The target was a DUF4333 domain-containing protein from Streptomyces, possibly represented here by just one domain.

Target sequence: MGDETVPQRKPAKTRPWTWVWATALMTVVCGGPMALLAWGAAAWDGIGEPKPADCAEVMTFARGTLPADARDARCTAAHWQETQVVAEFRTDRAGVGAWLAATCPAGEPAYSCEVNVCVRASYDEVLFVDVTIAYEDGETALVRVEAFDL

The site combined a largely hydrophobic helix, nearby loops, and strands bearing both aromatic and charged side chains. The binder was a 66-residue minibinder with two helices.

Starting sequence: SLLKENIKILQGNLSIFQEIKVELEEALASASSGEEAAAIAKALRVTIDFIENLEGQIARKQSYLQ

Folding the sequences together gives this model.
């Protein structure tokens, strides 16, 4: 196939800068809904996701304290419309009942319990605390404290 | 009660995001390019995760009403 000369006249009707502006305008008009969807998704990505938090602050929020022998503690907080916190730790099974009675004196048995102990407390209809205790072996209790406010 | 009112607000928000999910699903089905489909699928995944979080919050709070 030979060399073919491309007609120059077609590009002469439109300057290259005009195409840049036209493309930009069409991107704004036609791409706006897609950008809003992507921006909206990015804006709520991670909202309500639990993040690591200080266990002393979490337990104070739940109106309790960690037992002195707490170990393997992991605490998180999530902030959206309300604050939600979780503390999970291990403690000696022998002392966990006394700790629970001290930490959650208004606690009542939960409606459904899939572990060994489940209690709930509410304070002034604005703070709700859920404590679950699962016995892992003869000596260790896995405690989960979950609380939220309104 | 304050808890019941909070749950109603969350249920309203859930309904709104479920509608957004449907719109994203329809947009994904109508996507004309791989780039467009990928952007919509990412928004859809984030929206689904948010809906699941909201459903979990509602279920937990409803359990306190007994």

All structures and binding effects described here were computed, and experiments would be needed to confirm them.

The first variant made the replacements R60E and S63T in the binder's second helix. The starting design had no reliable placement on the target, so neither original residue had assignable contacts. The variant underperformed in silico and was set aside. It could not be placed either, leaving the decline unexplained.

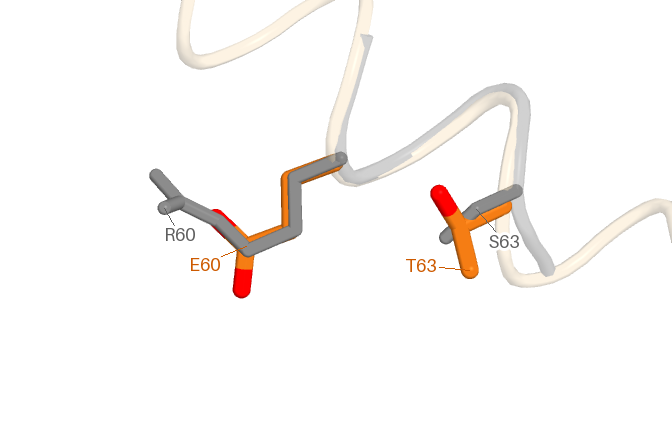
R60E and S63T, with the old binder overlaid on the new pose, old side chains gray, new ones orange, and no target residue (blue in other close-ups) near enough to draw. The close-ups each come from a single predicted structure, whose polar contacts are dashed; the text counts only contacts that most of the models share.

Next, K61V exchanged a lysine on the same helix, also without known partners, for a short branched residue. Predicted affinity fell relative to the start, and again there was no dependable structure to suggest why.

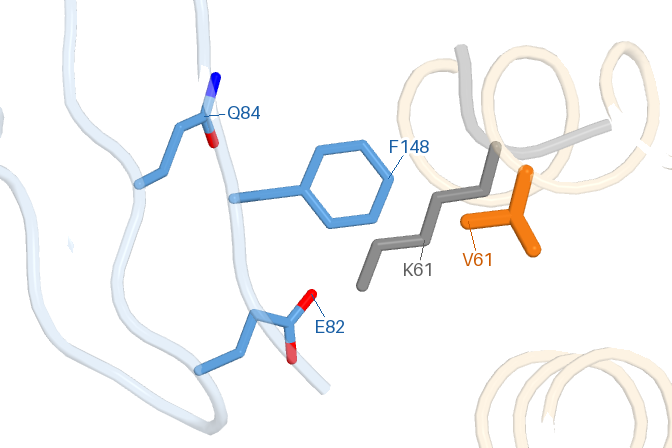
K61V near target E82, Q84 and F148.

A39I and Y64W enlarged two side chains at opposite ends of the starting design's second helix. This variant was predicted to bind far more tightly and became the best design so far, now with a well-defined placement. Binder W64 lay against target R120, A121, F128, V129 and F148, while I39 only grazed target A38. The broad tryptophan ring plausibly anchored the binder on the strands, although neither replacement was tested alone.

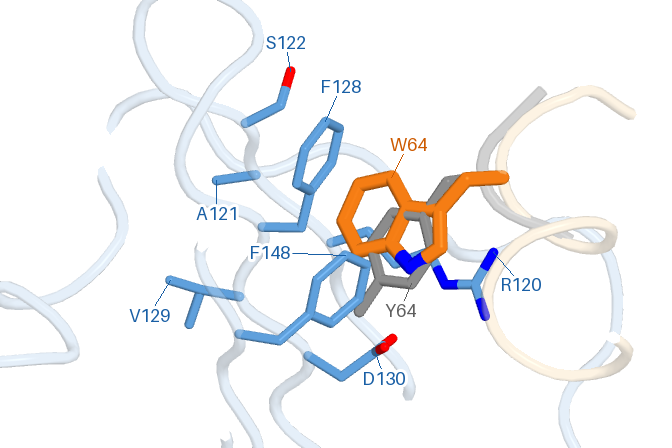
Y64W among target R120, A121, F128, V129 and F148.

L3M altered a first-helix leucine that touched target F128, F148 and L150, while W64I replaced the tryptophan on the strands. The pair came out far behind in the prediction, and the binder lost its defined placement. Isoleucine probably could not cover the same surface as tryptophan, though L3M may have contributed.

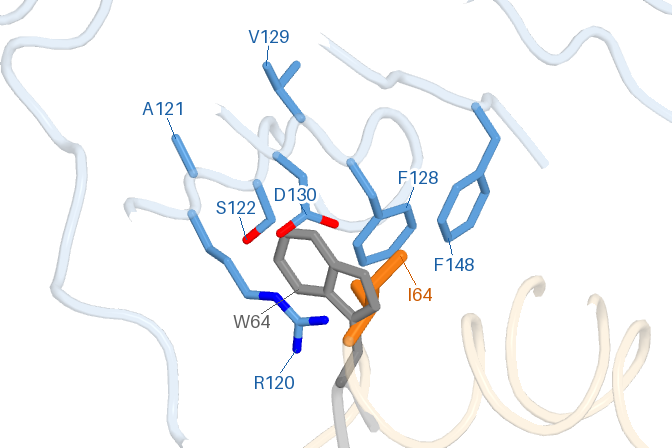
W64I overlaid on the earlier pose, near target R120, F128 and F148.

Another variant combined W64R at that same strand patch with K42D, where the lysine had no consistent partner. Predicted affinity fell sharply, and no reliable pose emerged. Arginine may have been a poor fit among hydrophobic groups and beside the positive target R120, but its effect could not be separated from that of K42D.

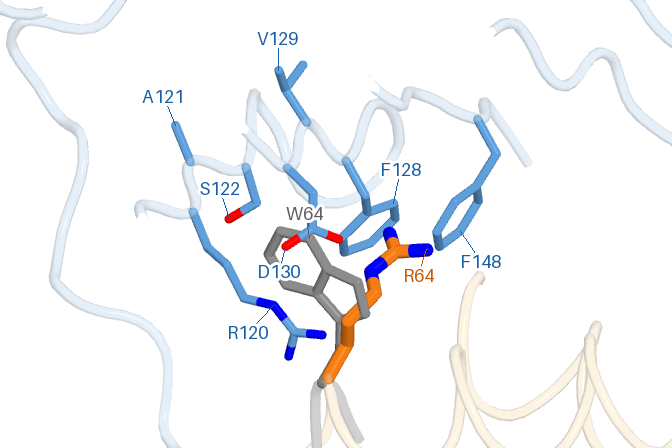
W64R overlaid on the earlier pose, near target R120, F128 and D130.

R60S shortened a binder arginine that formed a salt bridge with target E146 and rested on target F148. It was predicted to bind more weakly. Serine only brushed target R120, and although binder N13 gained a hydrogen bond to target Q81, binder V46 and F50 lost contact with target D45 and W44, respectively. Arginine's charge and reach both seemed useful here.

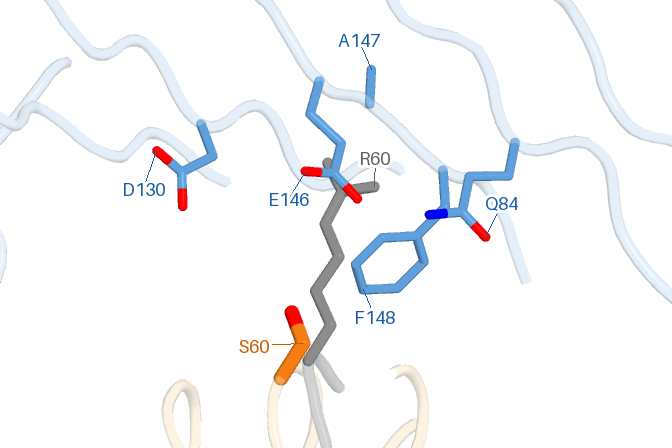
R60S near target Q84, E146 and F148.

A43V and K61R changed an alanine touching target A38 and a lysine that paired with target E82 and lay on F148. Together they underperformed in silico. Valine met target L37 and A41, and arginine kept the F148 contact without the salt bridge. Elsewhere, binder W64 gained target S122, but binder L54 left target W80. The lost interactions may have outweighed the new ones.

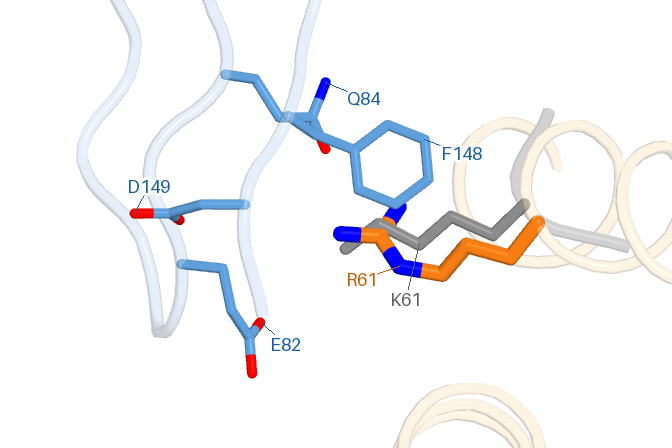
K61R near target E82, F148 and D149.

Midway along the second helix, N53M replaced an asparagine that scarcely reached target G48. It was predicted to be tolerated, with essentially no change, and was not kept. Methionine settled against target G48 and W80, so extra contact did not automatically bring a predicted gain.

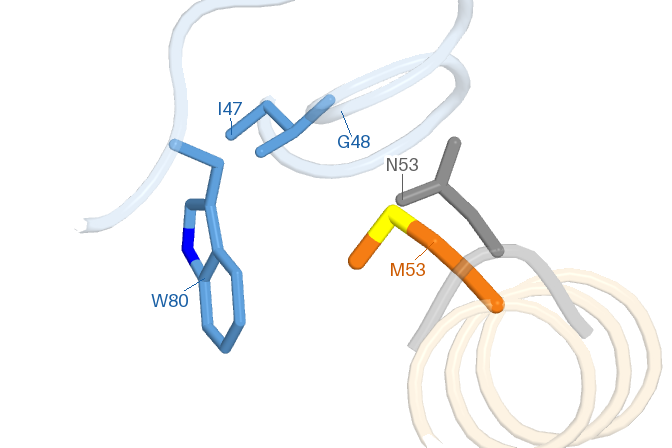
N53M beside target I47, G48 and W80.

N6R changed a first-helix residue touching target L150, and V46I enlarged one lying against target W44 and D45. The variant came out about level in the prediction and was not adopted. Both positions retained their partners, with arginine adding a salt bridge to target E82 and isoleucine reaching target A41. The contacts did not explain the lack of benefit.

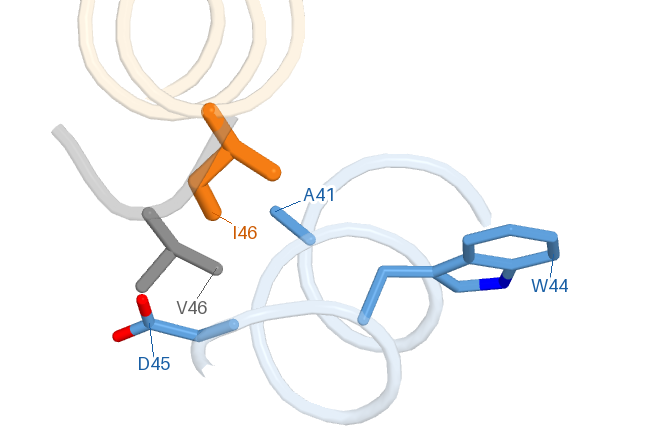
V46I beside target A41, W44 and D45.

E26R reversed the charge of a first-helix residue with no lasting target contact. Predicted affinity held steady, and the best design so far remained the one carrying A39I and Y64W. Arginine found no regular partner either, consistent with a position outside the interface.

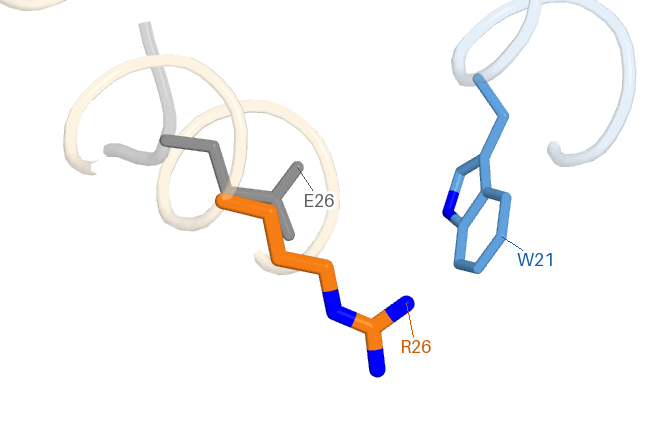
E26R with target W21.

R60E, now on its own, reversed the charge of the arginine that engaged target E146 and F148. The replacement was predicted to be severely damaging, and the binder could no longer be placed reliably. Serine had merely removed the positive charge, whereas glutamate probably also repelled the acidic E146, which would explain the larger loss.

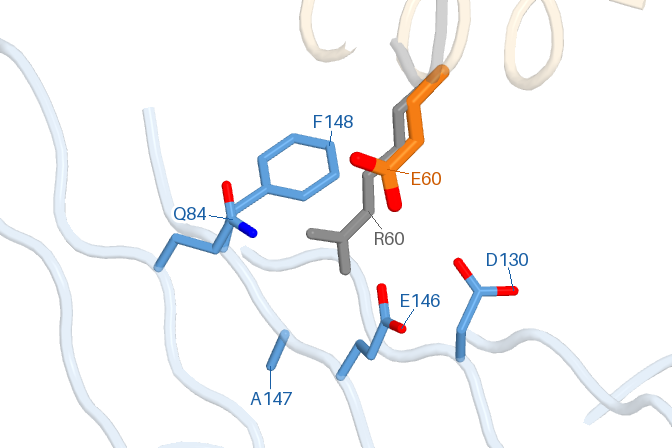
R60E overlaid on the earlier pose, near target D130, E146 and F148.

Four replacements then came together: I9E, I20L, F50I and N53M. On the first helix, I9 had skimmed target Q81 and I20 had touched target L37 and W44. On the second, F50 had rested on target W44, I47 and W80, and N53 had grazed target G48. The combination outperformed the best design so far in silico, and all four were carried forward. Binder E9 and L20 made no consistent contacts, I50 kept target W44 and I47, and M53 reached target I47, G48 and W80. Since N53M alone had been neutral, the gain seemed to require at least one other change; perhaps the smaller I50 let methionine fit better.

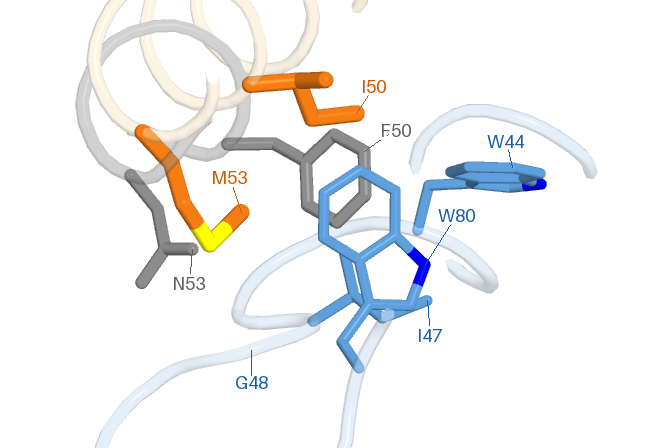
F50I and N53M beside target W44, I47, G48 and W80.

On this new background, I39L altered a residue now nestled against target M34, L37 and A38, and W64E replaced the ring on the strand patch. The variant was predicted to bind far more weakly and had no dependable pose. A short acidic side chain likely suited the hydrophobic patch poorly, though I39L could have shared the blame.

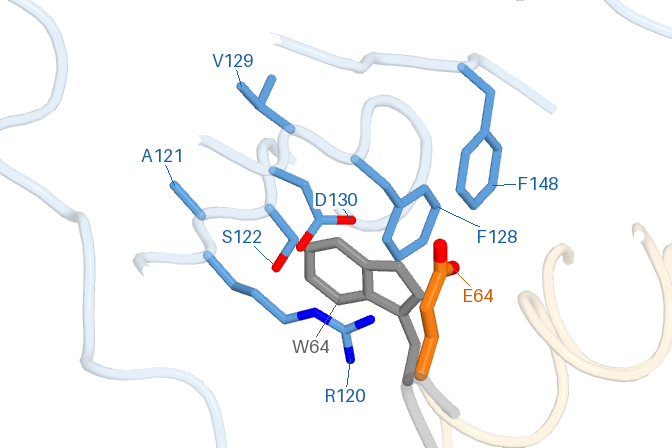
W64E overlaid on the earlier pose, near target R120, F128 and F148.

The next variant carried L3I, L24Y, E36K and K42E. Binder L3 had touched target F128 and L150, L24 target L37, and E36 target M34, while K42 by now formed a salt bridge with target D45. Predicted affinity fell steeply. Isoleucine retained only F128, tyrosine hardly reached L37, and both charge-reversed residues lost their partners. Binder I39 and I50 also lost target A38 and I47, respectively, although binder R60 gained a salt bridge to target E82. Poorer packing and repulsion between binder E42 and target D45 were plausible causes.

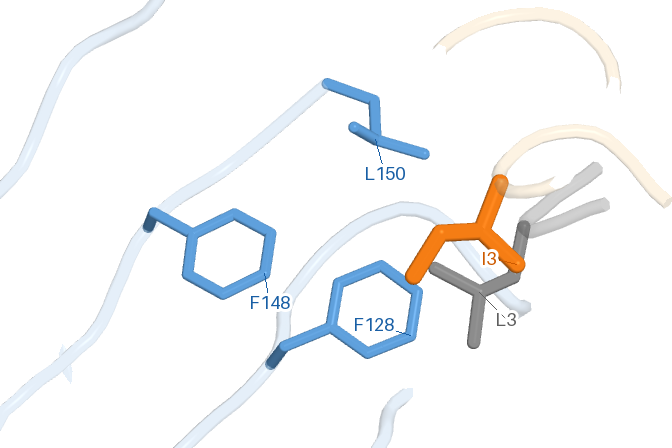
L3I beside target F128, F148 and L150.

Q57M replaced a second-helix glutamine that only lightly met the target loop of W80, Q81 and E82. This was predicted to be advantageous and gave a new best design so far. Methionine packed against all three, suggesting that a flexible nonpolar side chain suited the tryptophan ring and neighboring carbon atoms better than an amide. Binder N13, I50 and R60 gained contacts with target Q81, W80 and E82, respectively, while a few others were lost, including that of binder M53 with target I47.

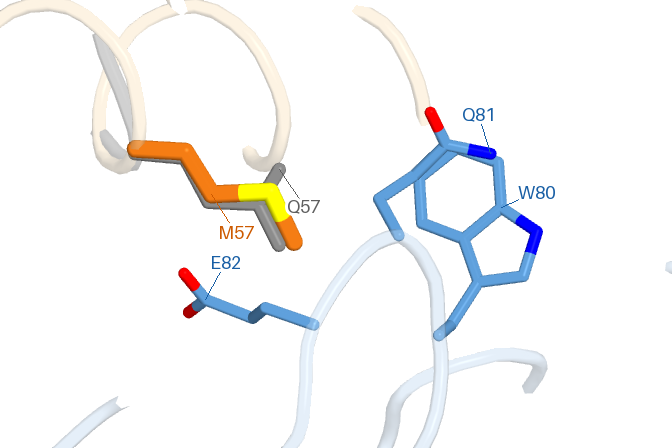
Q57M beside target W80, Q81 and E82.

I39S, M53D, R60F and W64D spanned the second helix. The old residues had engaged, in order, the target's helix at M34, L37 and A38, its loops at G48 and W80, its acidic E82 and E146 along with F148, and its patch around F128. The variant came out far behind in the prediction, with no reliable placement. Removing hydrophobic packing and salt bridges together probably left too little to hold the binder.

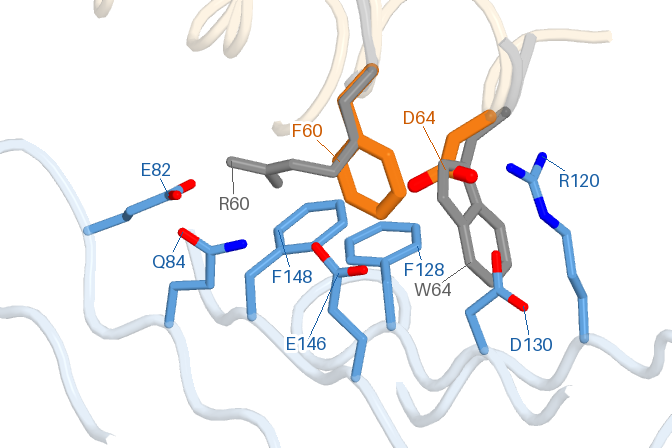
W64D and R60F overlaid on the earlier pose, near target E82, F128, E146 and F148.

E36G and K42S trimmed the glutamate resting on target M34 and the lysine paired with target D45. The variant underperformed in silico. Glycine made only glancing contact with target M34, and serine with target A41. Binder V46 gained packing on A41 and binder R60 a hydrogen bond to target Q84, apparently too little to compensate. The missing salt bridge or glycine's tendency to loosen helices may have mattered.

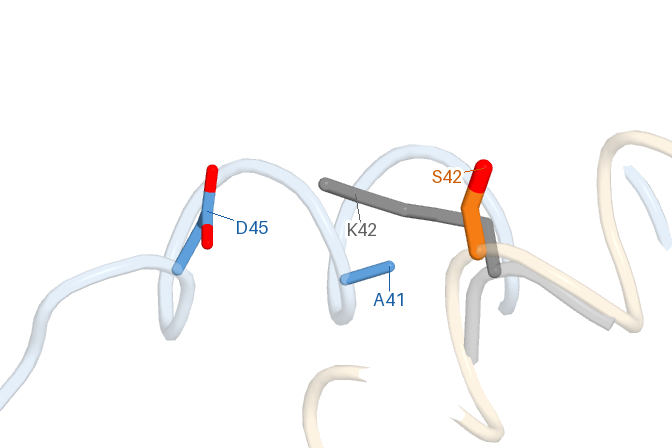
K42S near target A41 and D45.

The best design overall carried I9E, I20L, A39I, F50I, N53M, Q57M and Y64W. It had a confidently modelled interface and was predicted to bind far more tightly than the start.

Final sequence: SLLKENIKELQGNLSIFQELKVELEEALASASSGEEAAIIAKALRVTIDIIEMLEGMIARKQSWLQ

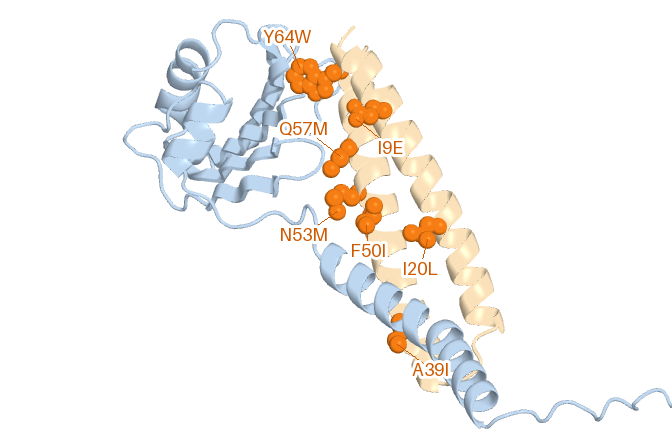
The final complex, with the target pale blue, the binder pale orange and side chains that differ from the start as orange spheres.

Against this target, the predictions favored a large aromatic residue at binder position 64, on the strands around target F128 and F148. Every variant that removed W64 fell far behind, though each also carried other replacements. Nearby, they favored arginine at binder position 60, facing target E82 and E146, and methionine at 57, against the target's W80 loop. Single replacements supported both of these preferences.

Evidence from combined replacements was less direct. It favored hydrophobic binder residues at 39, 50 and 53 along the target's helix and loops, leucine at 3 beside target F128, and lysines at 42 and 61 opposite target D45 and E82. The predictions argued against smaller or charged residues at binder position 64, against shortening or reversing the positive side chains that faced target acids, and against assuming that every added contact would help.